# Designing a minibinder against a PadR family regulator

The target is a DNA-binding transcriptional regulator of the PadR family, from Alphaproteobacteria.

Target sequence: MSLSFAILGLLTFQPMSGYTLKSRYFDRSIAHFWPADQAQIYRTLQQLEAGGAVESEVVDNSGRPNSKLYAITSAGRESLEGWLAATHKIAPLRDAFLVQLYFGRLLSRDQMLVVLQGRRAEHARQLDYFRKLQLPEPDSDQMRRQLLFGEMTLDFARRNEAMMLDWLDACIATVAALSDD

The site centres on the target's Gln14 and Pro15, which lie in a loop. Around them are a helix bearing Tyr19, Thr20 and Arg24, strands bearing Glu57, Val59, Ser67 and Leu69, and another loop bearing Asp139. The binder, a 68-residue minibinder, meets this surface with its first and third helices.

Starting binder sequence: SDRDEARNLLAWIARRIRRASGEDRALLEEARREIQAWLASPDLSPAEILARIFSLFGRVYQALRARR

Backbone model:
């Protein structure tokens, strides 16, 4: 459901193909809060078109396979604006790693250190990725305003990964201090 | 591919030119000329071409919407 509204939001910028949505947004600036693969994007576009929230135009490339450009409709904009203005509940945290940690007594000290260090390495890679991620220069006042909100979401991603690293360092220190009986 | 997507955006513009007049047509014609020049450039990668076309297309689309 939220993937639908992410796609509708992106289509307020301009018409796009599923390829462009993926390559320019879901692989880049959107990836940090709403990852999506190509099959999910195309399936969602079909649902949005069937519901009248988007419309498509087949682009004829003279002897090449056609592709579709999708544009948001007036109905789609109205639906998006309603959803953006609504109050949404905080999603429950469900994380298999937290189950591993909670029952960590069932592992040896060294086994638990491997689990903790593996998770830390993953978050370090994510932080490095988000720190290297650059938002484009705005070329209009509308884009400048959009990039302010985009910067807020990227700032959240960086802070979240940094907090995870700090927390995992404390966990590693605690487990490393255990006797290895 | 990025070149295929760039051509798709150019085709979208070409279709709109046939129905446009006045300032809208002038805007679309200028966009088409810039896109064709970038597609012909040997110095630009497909990713660079698509990025430039994508930015221009967004500005054109928003300008056309503002006049409705």
């Amino acid at each position: 459901m939220s993937l639908s509204f992410a796609i509708l939001g992106l289509l307020t910028f301009q018409p796009m193909s599923g390829y462009t949505l993926k390559s320019r947004y879901f692989d880049r600036s959107i990836a940090h809060f709403w990852p999506a693969d190509q099959a999910q994007i195309y399936r969602t576009l079909q649902q949005l078109e069937a519901g009248g929230a988007v419309e498509s135009e087949v682009v004829d490339n003279s002897g090449r396979p056609n592709s579709k450009l999708y544009a948001i409709t007036s109905a789609g904009r109205e639906s998006l604006e309603g959803w953006l203005a609504a109050t949404h509940k905080i999603a429950p945290l469900r994380d298999a790693f937290l189950v591993q940690l909670y029952f960590g007594r069932l592992l040896s000290r060294d086994q638990m250190l491997v689990v903790l260090q593996g998770r830390r390495a993953e978050h370090a890679r994510q932080l490095d990725y988000f720190r290297k991620l650059q938002l484009p220069e705005p070329d209009s006042d509308q884009m400048r305003r959009q990039l302010l909100f985009g910067e807020m979401t990227l700032d959240f991603a960086r802070r979240n990964e940094a907090m995870m690293l700090d927390w995992l360092d404390a966990c590693i220190a605690t487990v490393a201090a255990l006797s290895d009986d | 591919s990025d070149r295929d997507e760039a051509r798709n955006l150019l085709a979208w513009i070409a279709r709109r030119i046939r129905r446009a007049s006045g300032e809208d047509r002038a805007l679309l014609e200028e966009a088409r000329r810039e896109i064709q020049a970038w597609l012909a450039s040997p110095d630009l990668s497909p990713a660079e071409i698509l990025a430039r076309i994508f930015s221009l297309f967004g500005r054109v689309y928003q300008a056309l919407r503002a006049r409705r």

All structures and binding outcomes here come from computational prediction and have not been measured. Each design is made from the best one so far, called the baseline, and compared with it. Mutations always refer to the binder.

## The start of helix 1 and the middle of helix 3

Is this binder improved by N8D?

Result: It appears not; predicted binding worsens. In helix 1, the binder's Asn8 rests against the target's Val59 and hydrogen-bonds to its Asn61 and Ser67. With aspartate, the binder cannot be placed reliably. Aspartate has a similar shape but adds a charge and lacks the amide's hydrogen-bond donor, which this spot may need.

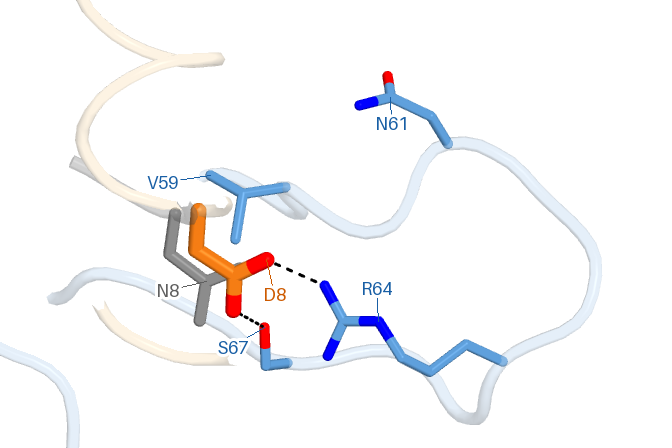
N8D beside target Val59, Asn61, Arg64 and Ser67, with the old side chain in gray, the new one in orange and the target's residues in blue. These views use one predicted model apiece and draw its polar contacts as dashes; the text follows the consensus of the predictions, so the two can differ.

Does the binder bind the target better with D4V and R7P?

Result: No, it is predicted to bind worse. The binder's Asp4 has no lasting contact, and its Arg7 lies near the like-charged target Arg64. The variant's position on the target is uncertain. Proline lacks a backbone NH and may disrupt helix 1, although the two mutations are not tested separately.

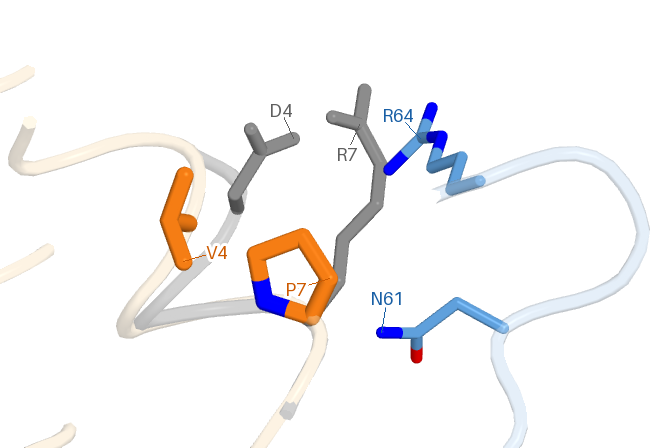
D4V and R7P, shown with target Asn61 and Arg64.

Good or bad for binding: F54L with F57G?

Result: Bad, by the prediction. In helix 3, binder Phe54 lies against target Gln14, Met16, Thr20, Arg24 and Tyr25, while binder Phe57 covers target Gln14 and Pro15. No dependable arrangement emerges once both rings are gone. Glycine removes a side chain and tends to loosen helices, but this pair alone cannot show which mutation is responsible.

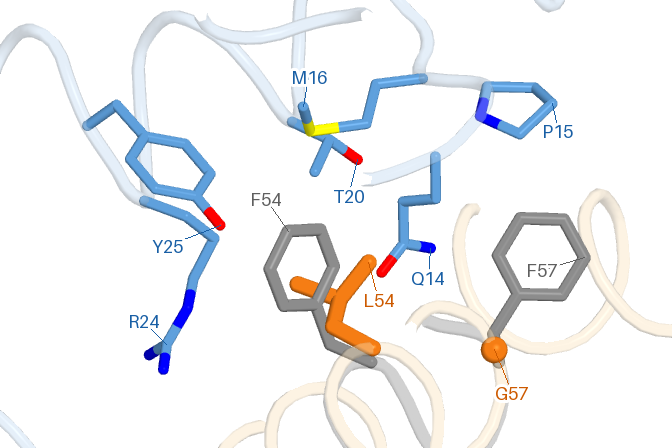
F54L and F57G among target Gln14, Pro15, Met16, Thr20, Arg24 and Tyr25.

## Charged side chains in helix 1

Would D2I strengthen how the binder grips the target?

Result: No, the modelled grip is far weaker. The binder's Asp2 hydrogen-bonds to target Tyr19, whereas the isoleucine variant has no trustworthy placement. An isoleucine side chain cannot make that bond. Aspartate also tends to stabilize the first turn of a helix, so both roles may matter.

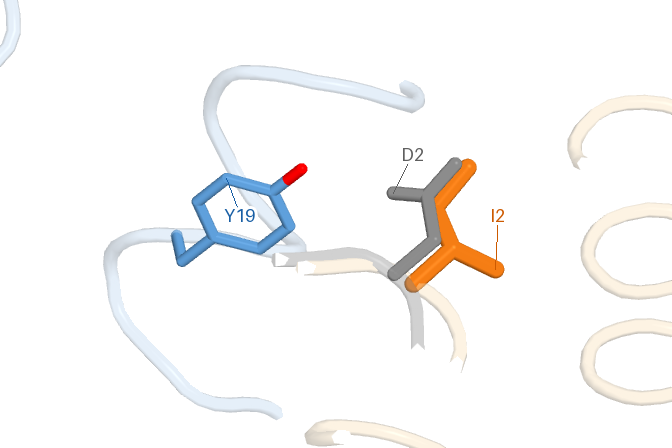
D2I near target Tyr19, with the variant laid onto the earlier design's pose.

Does the R7L variant outperform the baseline at binding?

Result: No, they are predicted to perform alike. Leucine packs against target Arg64, replacing a close approach of two positive charges. Elsewhere, binder Asp2 and Trp12 gain hydrogen bonds, while helix 3 loses packing against target Gln142 and Arg77. These shifts may cancel out, and the mutation is not kept.

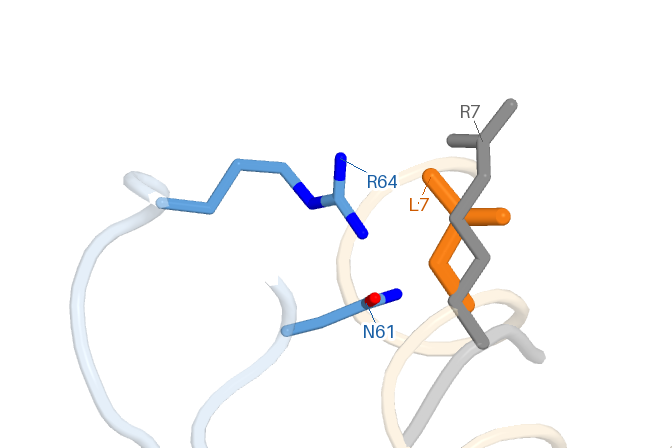
R7L alongside target Asn61 and Arg64.

Is this binder improved by E5M?

Result: It appears not; computed binding worsens greatly. The binder's Glu5 hydrogen-bonds to target Ser17 and Thr20 and leans on target Tyr19. Methionine leaves the binding geometry unresolved. It has comparable length but no carboxylate, suggesting that the target's two hydroxyl groups need a good hydrogen-bond acceptor.

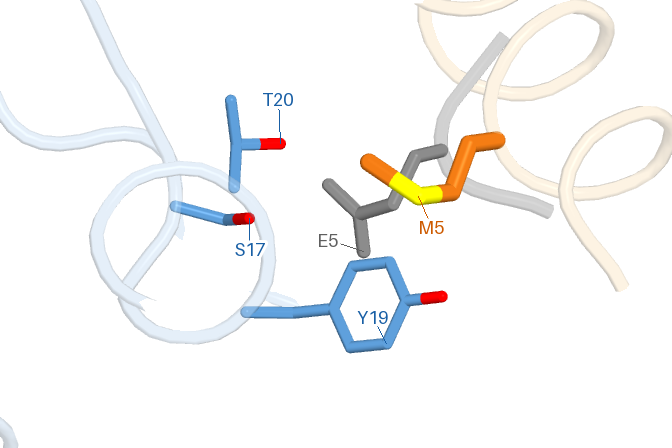
E5M with target Ser17, Tyr19 and Thr20, the variant superimposed on the earlier design's pose.

Does the binder bind the target better with E5D?

Result: No, it is expected to bind worse. Aspartate retains the carboxylate, yet this binder also lacks a reliable placement. Being one carbon shorter, it probably struggles to reach target Ser17 and Thr20, so charge alone seems insufficient. The starting design remains the baseline.

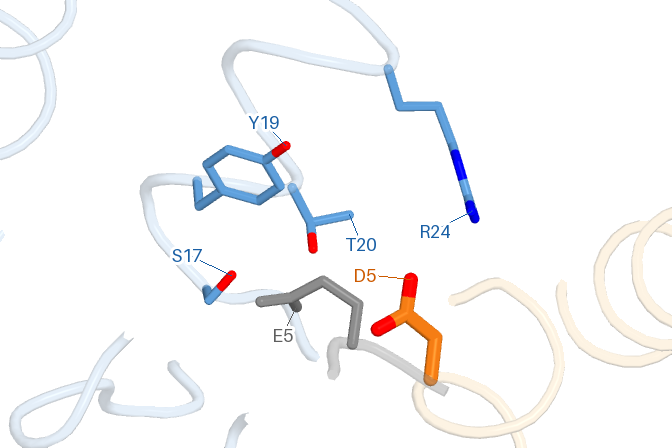
E5D beside target Ser17, Tyr19, Thr20 and Arg24.

## Around the target's Pro15 and Tyr19

Good or bad for binding: W12Y with I53S?

Result: Good; predicted binding improves, and both mutations enter the baseline. In helix 1, binder Trp12 lies against target Pro15 and Leu69. Tyrosine keeps those contacts and adds target Glu57, while binder Ala11 now meets target Val59. Position 53, in helix 3, has no steady contact as either isoleucine or serine. The smaller ring may seat helix 1 better on the strands, but an indirect contribution from I53S cannot be excluded.

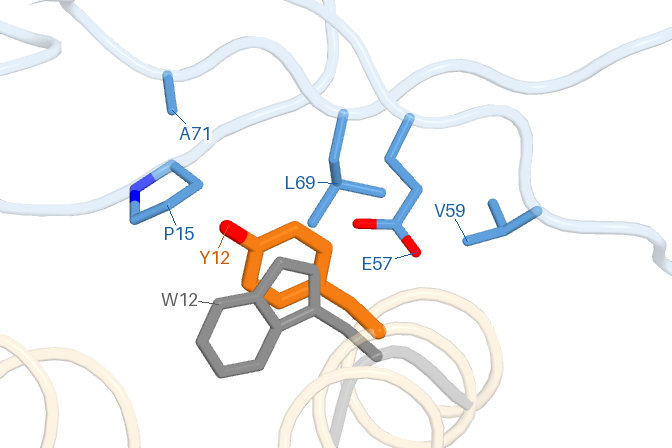
W12Y among target Pro15, Glu57, Val59, Leu69 and Ala71.

Would F57Y and Y61F strengthen how the binder grips the target?

Result: No, they greatly weaken the predicted grip. In helix 3, the new Tyr57 still touches target Pro15 but loses phenylalanine's contact with target Gln14. Binder Phe61 covers target Phe13, Gln14 and Pro15, as tyrosine does in the baseline. Binder Ser55 loses its hydrogen bond to target Asp139, although binder Arg19 gains a salt bridge to target Glu57. Moving a hydroxyl from one ring to the other may disturb how helix 3 sits.

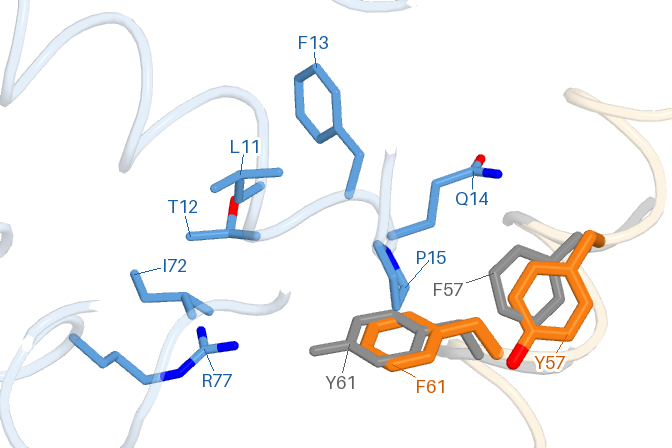
F57Y and Y61F with target Leu11 through Pro15, Ile72 and Arg77.

Does the E5Y variant outperform the baseline at binding?

Result: No, it is predicted to underperform by a wide margin. With tyrosine in place of the glutamate that bonds to target Ser17 and Thr20, no convincing complex emerges. The bulky, neutral ring probably cannot reproduce those bonds. Taken with methionine and aspartate, it suggests that this position needs both glutamate's reach and its carboxylate.

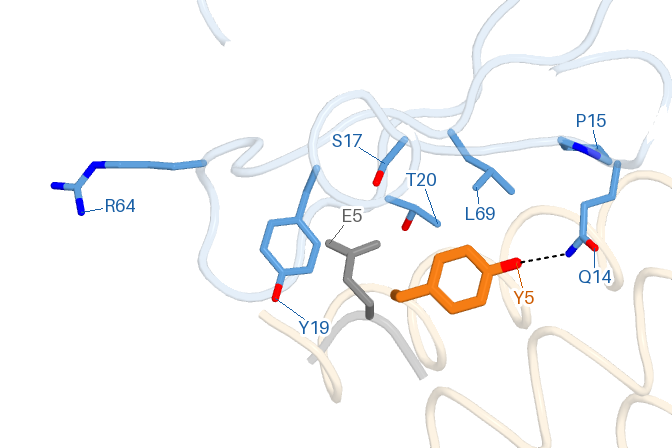
E5Y amid target residues including Ser17, Tyr19 and Thr20.

Is this binder improved by Y61F alone?

Result: It appears not; modelled binding worsens. Either ring rests on target Phe13, Gln14 and Pro15, and the variant even gains the salt bridge from binder Arg19 to target Glu57. The tyrosine hydroxyl seems useful, but the contacts do not explain why.

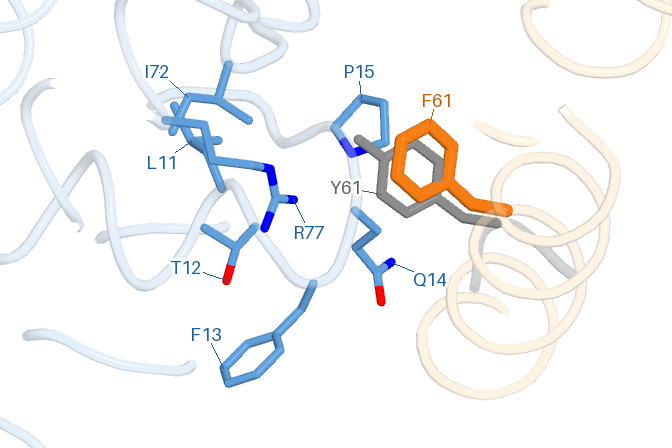
Y61F beside target Leu11 through Pro15, Ile72 and Arg77.

Does the binder bind the target better with F57L?

Result: No, predicted binding is worse. Binder Phe57 sits against target Gln14 and Pro15, whereas leucine only grazes them and target Leu69. The binder's Arg19 again pairs with target Glu57, without making up the difference. Flat aromatic faces often pack well on proline, and leucine probably fills this space less fully.

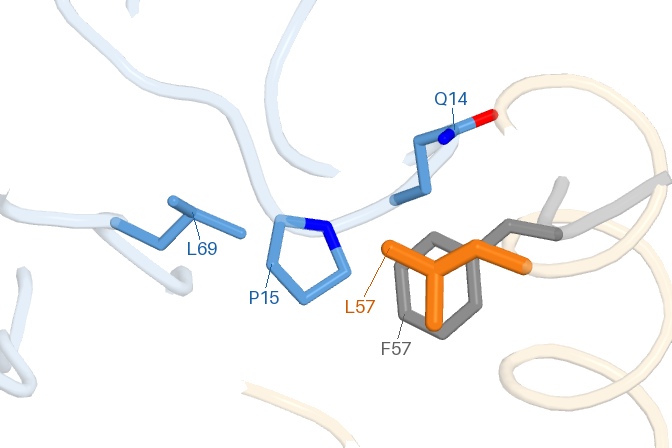
F57L with target Gln14, Pro15 and Leu69.

Good or bad for binding: S1Y?

Result: Bad, according to the prediction. Ser1, in the loop at the binder's tip, only brushes target Tyr19, while tyrosine packs against it. The contacts leave the decline unexplained, and show that touching more of the target need not improve a design.

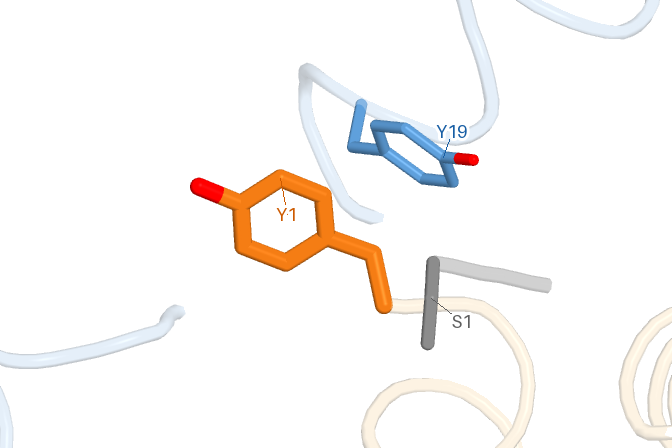
S1Y next to target Tyr19.

## Facing the target's Arg24 and Glu57

Would F54L alone strengthen how the binder grips the target?

Result: Yes, it strengthens predicted binding and joins the baseline. Leucine keeps the backbone hydrogen bond to target Gln14 and the packing on target Thr20 and Arg24, but gives up phenylalanine's packing on target Gln14, Met16 and Tyr25. Binder Gly58 also loses its backbone bond to target Gln14. In helix 1, meanwhile, binder Tyr12 reaches target Val59 and binder Arg19 forms a salt bridge with target Glu57.

The smaller side chain may let the binder settle more favorably overall. This also points to F57G as the likelier problem in the earlier pair, though the baseline has since changed.

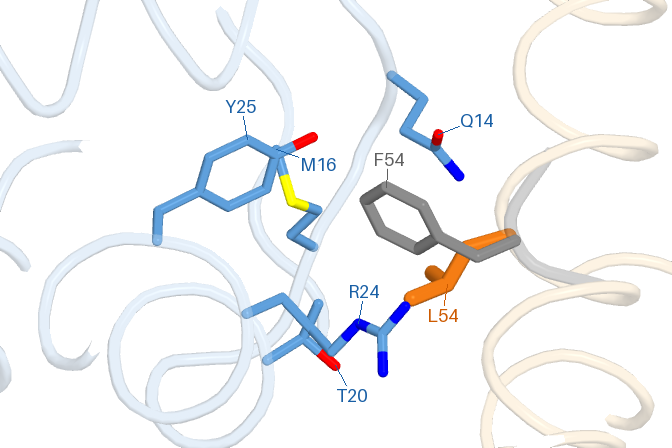
F54L among target Gln14, Met16, Thr20, Arg24 and Tyr25.

Does the A51D variant outperform the baseline at binding?

Result: Yes, it is predicted to outperform, and it becomes the baseline. In helix 3, binder Ala51 scarcely reaches target Arg24, whereas aspartate forms a salt bridge with it. The same arginine gains a salt bridge to binder Asp2 and now lies against binder Leu50 instead of Leu54. Surrounding its positive charge with acidic partners plausibly explains the gain.

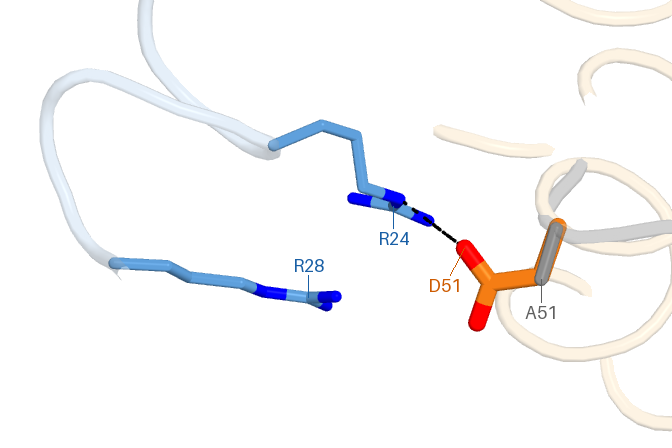
A51D with target Arg24 and Arg28.

Is this binder improved by R15Q?

Result: It appears not; predicted binding stays about the same. In helix 1, binder Arg15 lies along target Glu57 and forms a salt bridge with it. Glutamine instead hydrogen-bonds to that glutamate and to the backbone of target Val58, while the backbone of binder Ala47 gains a bond to target Arg24. The new bonds may offset the lost charge pair. The baseline keeps Arg15.

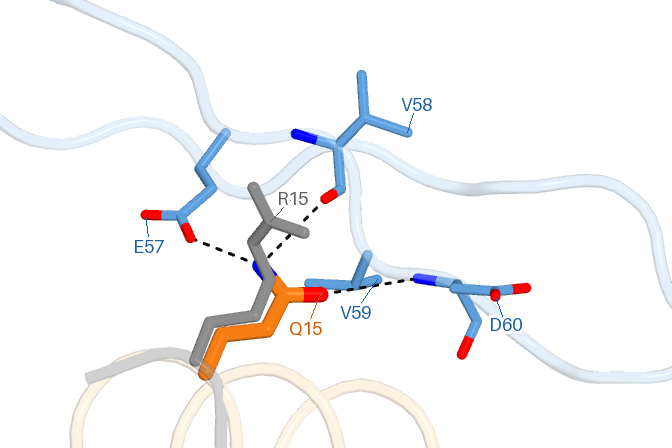
R15Q alongside target Glu57, Val58, Val59 and Asp60.

## The whole interface

The best design overall carries W12Y, A51D, I53S and F54L. It is predicted to bind far better than the starting design, and its interface is modelled with confidence.

Final binder sequence: SDRDEARNLLAYIARRIRRASGEDRALLEEARREIQAWLASPDLSPAEILDRSLSLFGRVYQALRARR

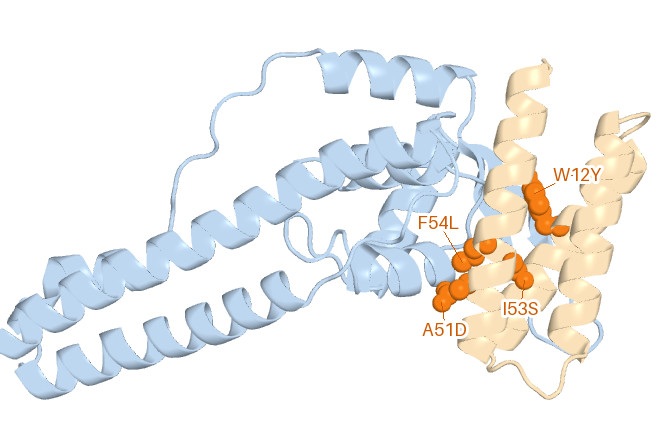
The whole final complex, with the target in pale blue, the binder in pale orange and the side chains that differ from the start as orange spheres.

In binder helix 1, the predictions favor closely matched polar groups: Asp2 for target Tyr19 and Arg24, Glu5 for target Ser17 and Thr20, and neutral Asn8 for target Asn61 and Ser67. Binder Tyr12, tested only together with Ser53, spans the target's Pro15 and strands. Position 15 accepts either arginine or glutamine opposite target Glu57, and position 7 either arginine or leucine.

In helix 3, they favor an acid at position 51 facing target Arg24, leucine over phenylalanine at 54, and the rings of Phe57 and Tyr61 over target Gln14 and Pro15. They argue against hydrophobic replacements at binder positions 2 and 5, a shorter acid at 5, an acid at 8, tyrosine at 1, a smaller side chain at 57, loss of the hydroxyl at 61 and, more tentatively, new prolines or glycines within the contacting helices.